# Stepwise changes to a minibinder against a DUF732 domain-containing protein

The target is a DUF732 domain-containing protein.

Target sequence: MGRRRVASSLAIMLLSVVACSRGESDFSTKDKAFVKTVRQEITASRDMSDGQLIESAKAVCNIAEEEDNFLDVVDRTRPALGFTPSDTSYYVGASIAAYCPENKNIIPGA

Starting binder sequence: MTAKELAKKYGVEEQYKKDKTALKEIKKADSSSSSSSSSEEEEIEEFLHIILHARIYYRLNYNG

Predicted starting complex, target first:
Amino acid sequence: MGRRRVASSLAIMLLSVVACSRGESDFSTKDKAFVKTVRQEITASRDMSDGQLIESAKAVCNIAEEEDNFLDVVDRTRPALGFTPSDTSYYVGASIAAYCPENKNIIPGA
Amino acid sequence: MTAKELAKKYGVEEQYKKDKTALKEIKKADSSSSSSSSSEEEEIEEFLHIILHARIYYRLNYNG
């Protein structure tokens, strides 16, 4: 009976769970402006918490660093949010403007 | 080229007006004390430009 890689599955589980032990409650002025703007324009986002919207915006920034194409960023973001394509495009643009304006080059003309 | 001119050219003036009004209200509500810096107005304009370009580019590439 060969040797099995049993320990690797435990390491993966520990890596993903512990990230939220910090307990940050203070949202910046930029965070508040982002959330309020999104909720006014995207009705579906009103069911999401402030933290969910901000964490998803940071995920958009990570995707924007991996992709060089705005439409690919939108396509990767849409399933995670469940928004319409138009609402997702707005959300991606707002996320880049708020948290990673250095990635605006994926949006032609911006 | 201003965000207003861009929105007029591509027929998204309604979204531009709503976004501008919302950002001004949020800025006013959050900074009830002294935030009389002109750089905040420039940030709002750059914000609007990025959002409008994202909407326009998506529509043009999705239709074309």

All structures and effects on binding described here are predictions, not measurements.

Step 1. K18R is expected to help. Lys18, in the binder's second helix, only grazes the target's Glu41. Arginine forms a salt bridge with that glutamate, lies against the target's Gln40 and makes a backbone hydrogen bond to it. Its longer reach and broad charged tip probably close a gap that lysine leaves. Elsewhere, binder Ile26 meets target Thr29, and binder Tyr58 hydrogen bonds to the backbone of target Ser86. The change is kept.

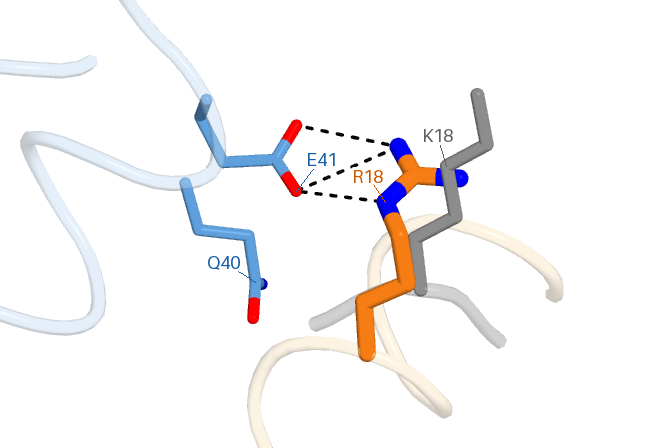
K18R beside target Gln40 and Glu41, with the old side chain in gray, the new one in orange and target residues in blue. Here and below, any dashes link polar atoms that lie close in one sampled model; the text goes by what most predictions agree on, which may be fewer bonds.

Step 2. I50D is predicted to hurt badly. Ile50, in the binder's third helix, rests on the target's Ala97, Pro101 and Lys104. With aspartate there, the binder cannot be placed reliably, so there are no new contacts to read. The likely trouble is burying a short, charged side chain against a mostly nonpolar surface. Isoleucine stays.

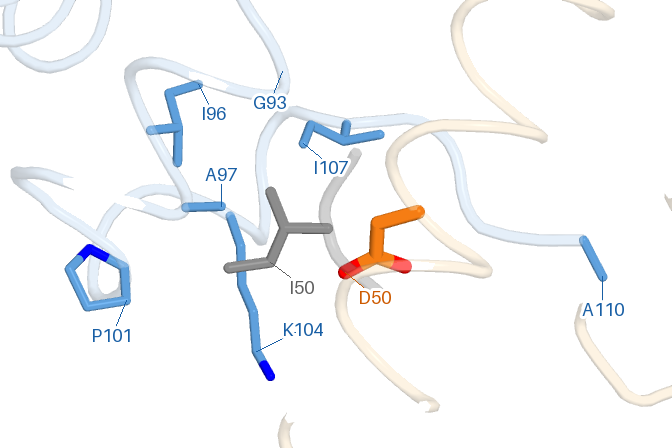
I50D among target residues including Ala97, Pro101 and Lys104.

Step 3. F47V should make little difference to predicted binding. Phe47, also in the binder's third helix, covers target Ala97 and Ala98, while valine reaches only Ala97. Binder Tyr58 also loses its hydrogen bond to target Ser86. A smaller nonpolar group seems adequate here, but it offers no gain and Phe47 is retained.

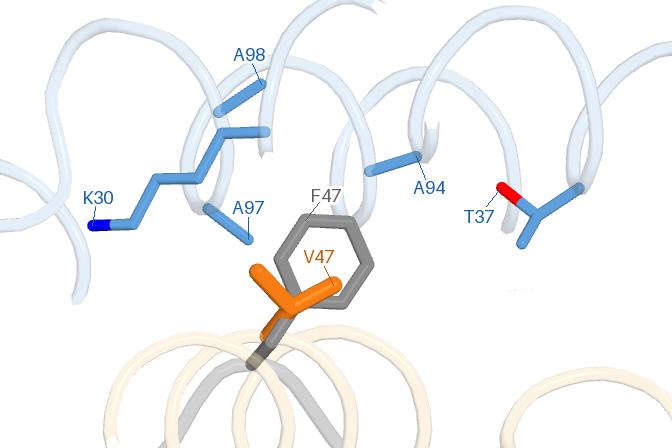
F47V with target Thr37, Ala94, Ala97 and Ala98 nearby.

Step 4. K27Y is predicted to help. Lys27 in the binder's second helix has no lasting contact with the target, whereas tyrosine settles against target Thr29. The ring plausibly buries some extra surface at this edge of the interface, where a flexible lysine would rather stay in water. Tyr27 joins the best design so far.

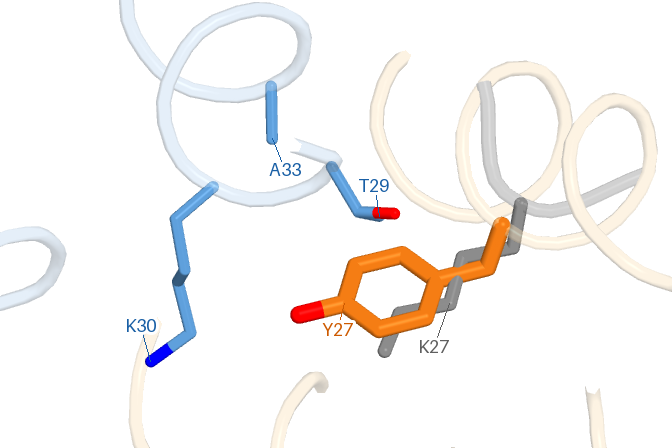
K27Y near target Thr29, Lys30 and Ala33.

Step 5. With H53Q, expected binding is essentially unchanged. Both side chains, projecting from the binder's third helix, lie against target Gly109 and Ala110 and hydrogen bond to the backbone of Gly109. The glutamine amide apparently stands in for the histidine ring as a polar partner. The change is not adopted at this step.

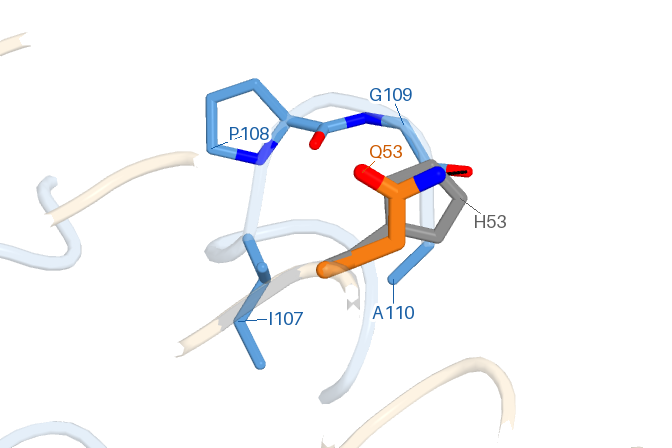
H53Q alongside the target's stretch from Ile107 to Ala110.

Step 6. L23E+F47K+I50K is expected to hurt severely. Binder Leu23 normally sits on target Ala33 and Thr37, while binder Phe47 and Ile50 cover the patch around target Ala97. Once all three are charged, the complex has no dependable modelled arrangement. Losing the nonpolar center of the interface is the probable cause, in line with step 2, though the damage cannot be divided among the three. All are discarded.

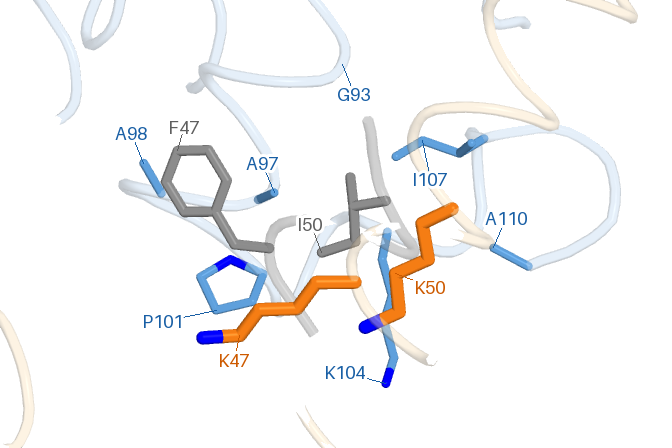
I50K and F47K facing target residues including Ala97, Ala98, Pro101 and Lys104.

Step 7. D30E+I51V+H53Q+Y58F is expected to help. In the binder's second helix, Glu30 preserves the salt bridge to target Lys32 and still touches target Thr29, though without the aspartate's hydrogen bond. In the third helix, Val51 stays on target Tyr90 and Ala94, Gln53 repeats the histidine's contacts, and Phe58 stays on target Pro85, Ser86 and Ser89. The gains appear next door: binder Phe47 now reaches target Thr37 and Ala94, and binder Ile50 reaches target Gly93. Slightly trimmed side chains may let the helix seat more closely. H53Q was neutral alone, which points toward the other three without singling one out. All four are carried forward.

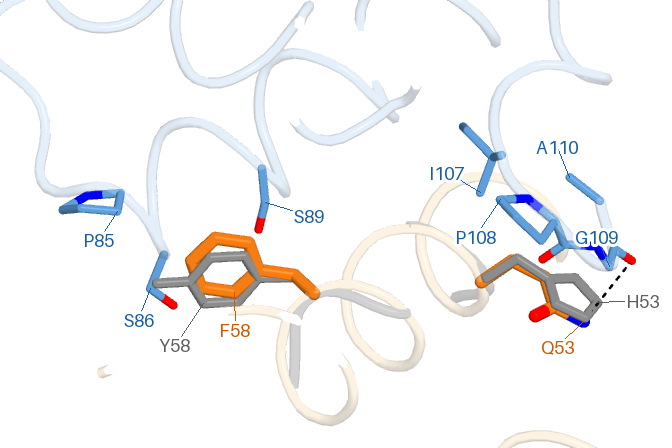
Y58F and H53Q with target Pro85, Ser86, Ser89 and Ile107 through Ala110.

Step 8. A22S+I26Y+E46W hurts predicted binding. Binder Ala22 rests on target Lys36, which serine only brushes. Tyrosine at binder position 26 keeps target Lys32 and Ala33 but trades Lys36 for Thr29. Tryptophan at binder position 46 lies on target Pro101 and Lys104, giving up the glutamate's salt bridge to that lysine. The bridges from binder Glu25 to target Lys36 and from binder Glu30 to target Lys32 also disappear. Added bulk seems a poor exchange for this charge pairing, although no one change is isolated. The set is dropped.

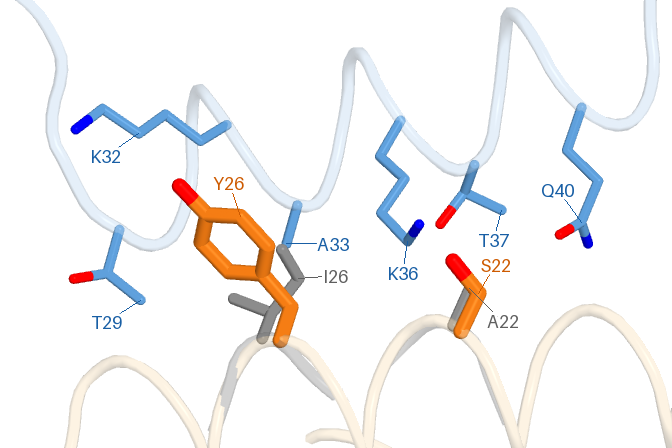
I26Y and A22S opposite target residues including Thr29, Lys32, Ala33 and Lys36.

Step 9. V12L+S32P+E41L is predicted to help. These binder positions lie in the second helix, the following loop and the third helix, and none has a steady target contact before or after. Binder Arg55, however, gains hydrogen bonds to the side chain and backbone of target Ser86 and a salt bridge to target Asp87. The changes might steady the binder's fold, since leucine favors helices and proline restricts a loop, but direct contacts do not explain the gain. All three are kept.

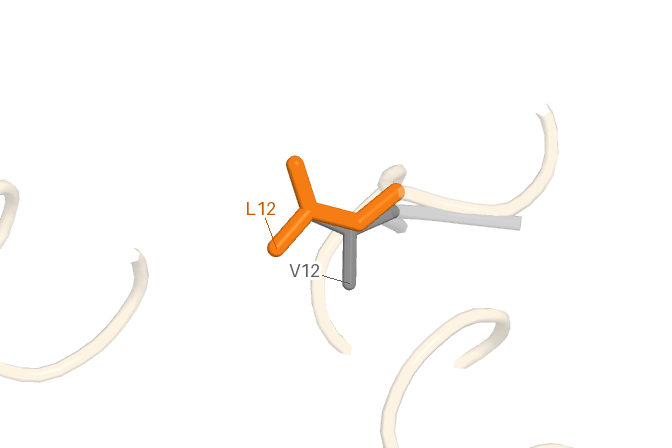
V12L, with no target residue close enough to be drawn.

Step 10. The prediction for I26V+S39E+E40I is that it helps. Binder Val26 touches the same target residues as isoleucine did, Lys32, Ala33 and Lys36. Positions 39 and 40, in the binder's third helix, remain out of contact. The only other difference is that binder Glu30 loses a hydrogen bond it had picked up to target Thr29, so the contacts give no clear reason for the improvement. This becomes the best design so far.

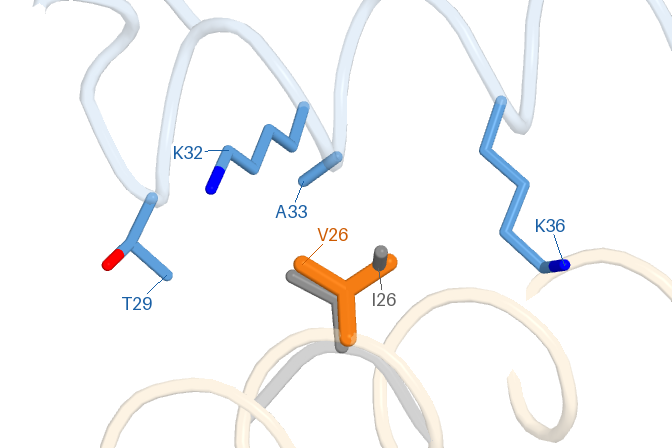
I26V against target Thr29, Lys32, Ala33 and Lys36.

Step 11. T21K is expected to be neutral. Neither threonine nor lysine at this position in the binder's second helix engages the target, and the added charge presumably just sits in solvent. Thr21 remains.

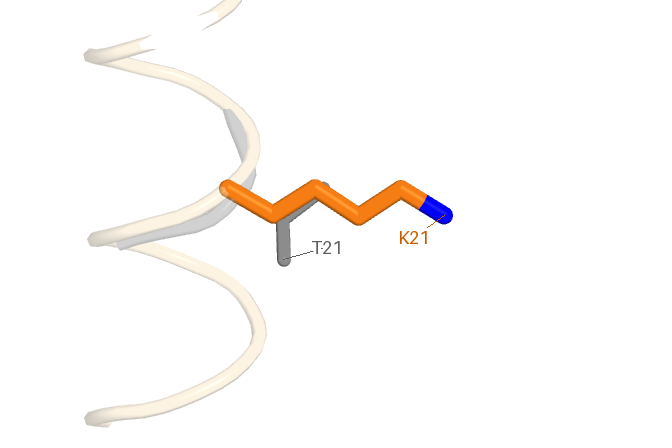
T21K, with no target residue near enough to appear.

Step 12. A22M+E30K+F58Y is expected to hurt. Binder Met22 extends beyond the alanine's contact with target Lys36 to Thr37 and Gln40. Binder Tyr58 keeps target Pro85 and Ser89, adds Leu71 and Val74, and leaves Ser86. Binder Lys30 still touches target Thr29, but puts a positive charge where glutamate paired with target Lys32, and the bridge from binder Glu25 to target Lys36 goes too. The lost salt bridges may outweigh the wider packing, though any of the three changes could contribute. None is kept.

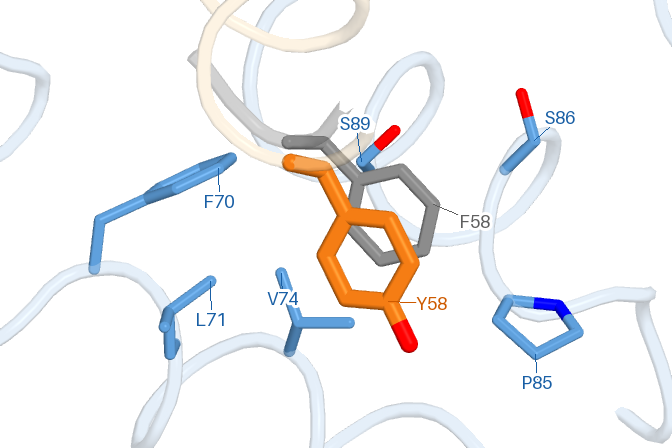
F58Y among target residues including Leu71, Val74, Pro85 and Ser89.

Step 13. L60K leaves predicted binding about where it was. This position in the binder's third helix makes no steady target contact with either side chain. Binder Arg55 loses its salt bridge to target Asp87, which suggests that this pairing is not critical. Leu60 stays.

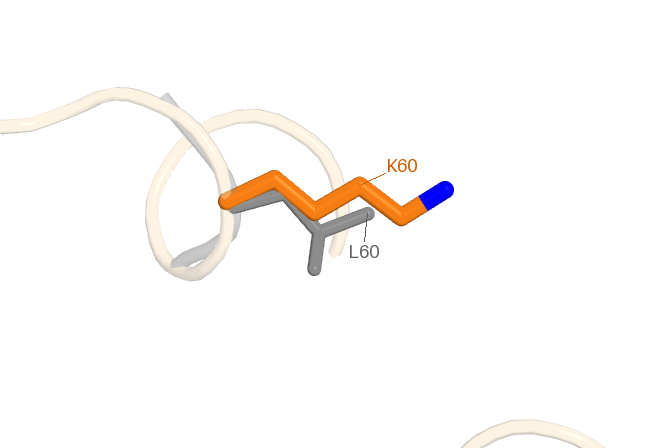
L60K, too far from the target for any of its residues to be drawn.

Step 14. V26Y+E46Q+H49Q is predicted to hurt. Binder Tyr26 touches the same target residues as valine, but its neighbors lose their hold: binder Asp19 on target Gln40, binder Leu23 on target Ala33, and binder Glu25 on target Lys36. The large ring may prop the helix away. Binder Gln46 only skims target Pro101 and Lys104, with the salt bridge gone, and binder Gln49 loses the histidine's faint contact with target Gly109 and Ala110. As in step 8, tyrosine at 26 arrives together with loss of the charge at 46, so their effects cannot be separated. The set is rejected.

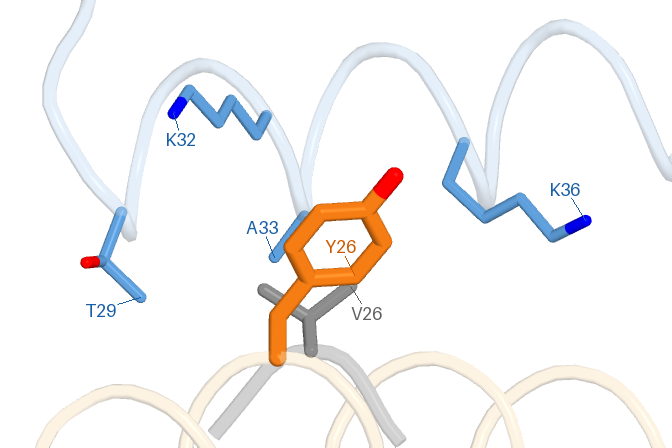
V26Y next to target Thr29, Lys32, Ala33 and Lys36.

Step 15. Q53A is expected neither to help nor to hurt. Alanine still lies against target Gly109 and Ala110, but cannot make the glutamine's hydrogen bond to the backbone. That bond probably adds little, perhaps because water serves this end of the target equally well. The binder keeps Gln53.

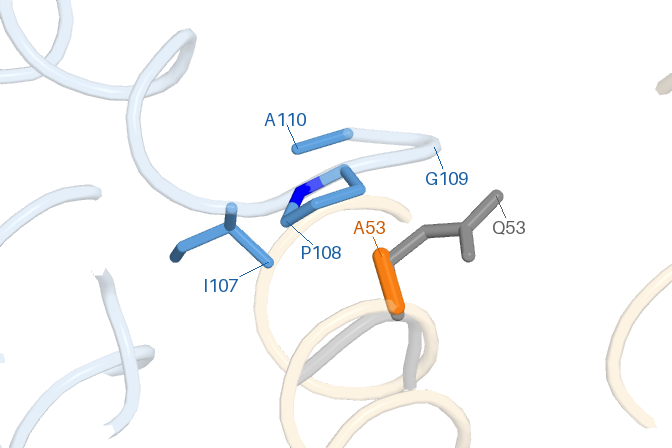
Q53A beside target Ile107, Pro108, Gly109 and Ala110.

Step 16. Q15A has no appreciable predicted effect. Gln15, in the binder's second helix, leans on target Tyr90, and alanine falls short of it. Binder Arg18 stops packing against target Gln40, while binder Arg55 exchanges its hydrogen bonds to target Ser86 for a salt bridge to target Glu41. These polar contacts seem able to rearrange at little net cost. Gln15 is retained.

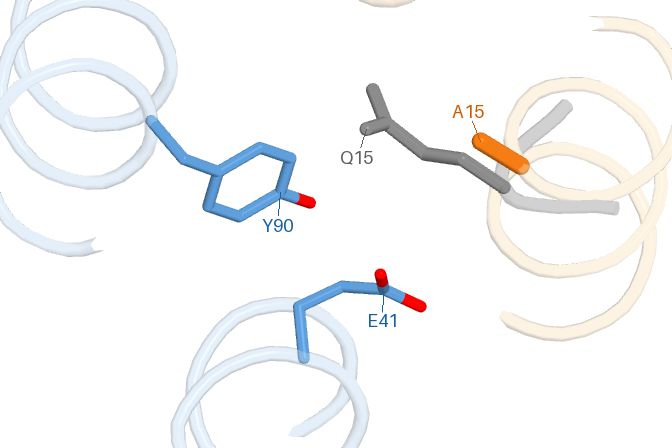
Q15A near target Glu41 and Tyr90.

Step 17. T21K+V51I+F58Y is expected to hurt. Binder Lys21 again touches nothing, and binder Tyr58 has the same partners as phenylalanine. Binder Ile51 keeps target Tyr90 and Ala94 but loses Gly93. Binder Phe47 slips from target Thr37 and Ala94 toward Ala98, and binder Arg55 loses its hydrogen bond to the backbone of target Ser86. Since T21K was neutral alone, the two reversals of step 7 are the likelier cause, which fits the idea that smaller side chains seat this helix better. Which of them matters more is unresolved, and the changes are dropped.

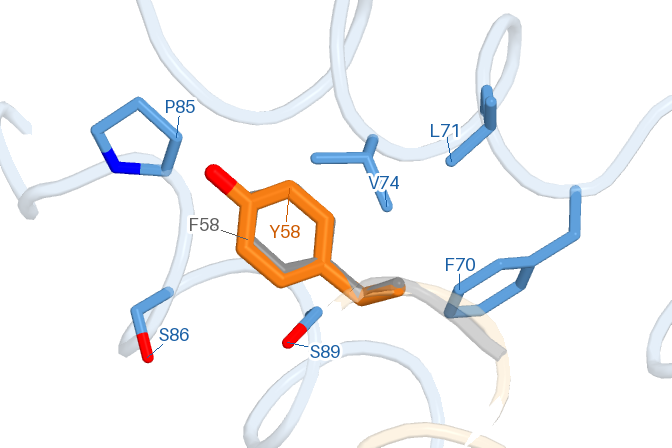
F58Y with target residues including Phe70, Pro85, Ser86 and Ser89.

The best design overall is the one reached in step 10, which is predicted to bind far better than the starting design. It carries V12L+K18R+I26V+K27Y+D30E+S32P+S39E+E40I+E41L+I51V+H53Q+Y58F.

Final binder sequence: MTAKELAKKYGLEEQYKRDKTALKEVYKAESPSSSSSSEILEEIEEFLHIVLQARIYFRLNYNG

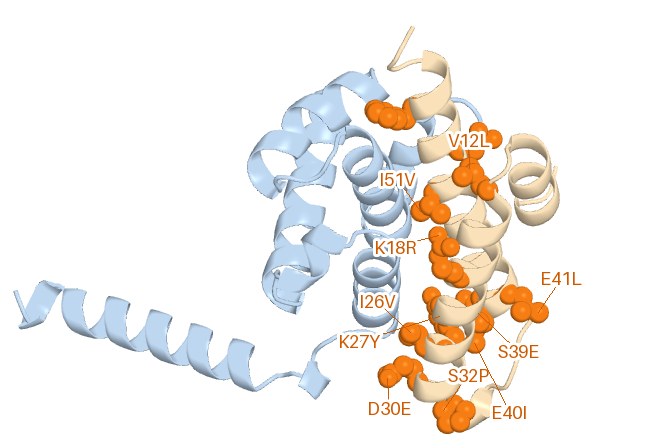
The final complex, with the target in pale blue, the binder in pale orange and side chains that differ from the start as orange spheres.

The predictions favor a binder that lays a close-fitting nonpolar face across the target's Tyr90, Gly93, Ala94 and Ala97. Binder Phe47, Ile50 and Val51 supply that face, with Leu23 alongside on target Ala33 and Thr37, and valine is tolerated at position 47. Binder Ala54 and Tyr57 extend the face toward target Phe70, though neither was varied. In the binder, Val51 with Phe58 appears preferable to the slightly larger pairing of isoleucine and tyrosine.

Around that center, the favored designs match the target's charges: binder Arg18 pairs with target Glu41, and binder Glu25, Glu30 and Glu46 pair with target Lys36, Lys32 and Lys104, respectively. They also have a compact aliphatic side chain at binder position 26 and a tyrosine at 27 against target Thr29. Binder positions 15, 21, 53 and 60 tolerate the replacements tried, and changes away from the interface can help too. The predictions argue most strongly against charge in the nonpolar center, especially at position 50. Less certainly, since the changes came in groups, they disfavor tyrosine at 26 and the removal or reversal of the negative charges facing the target's lysines.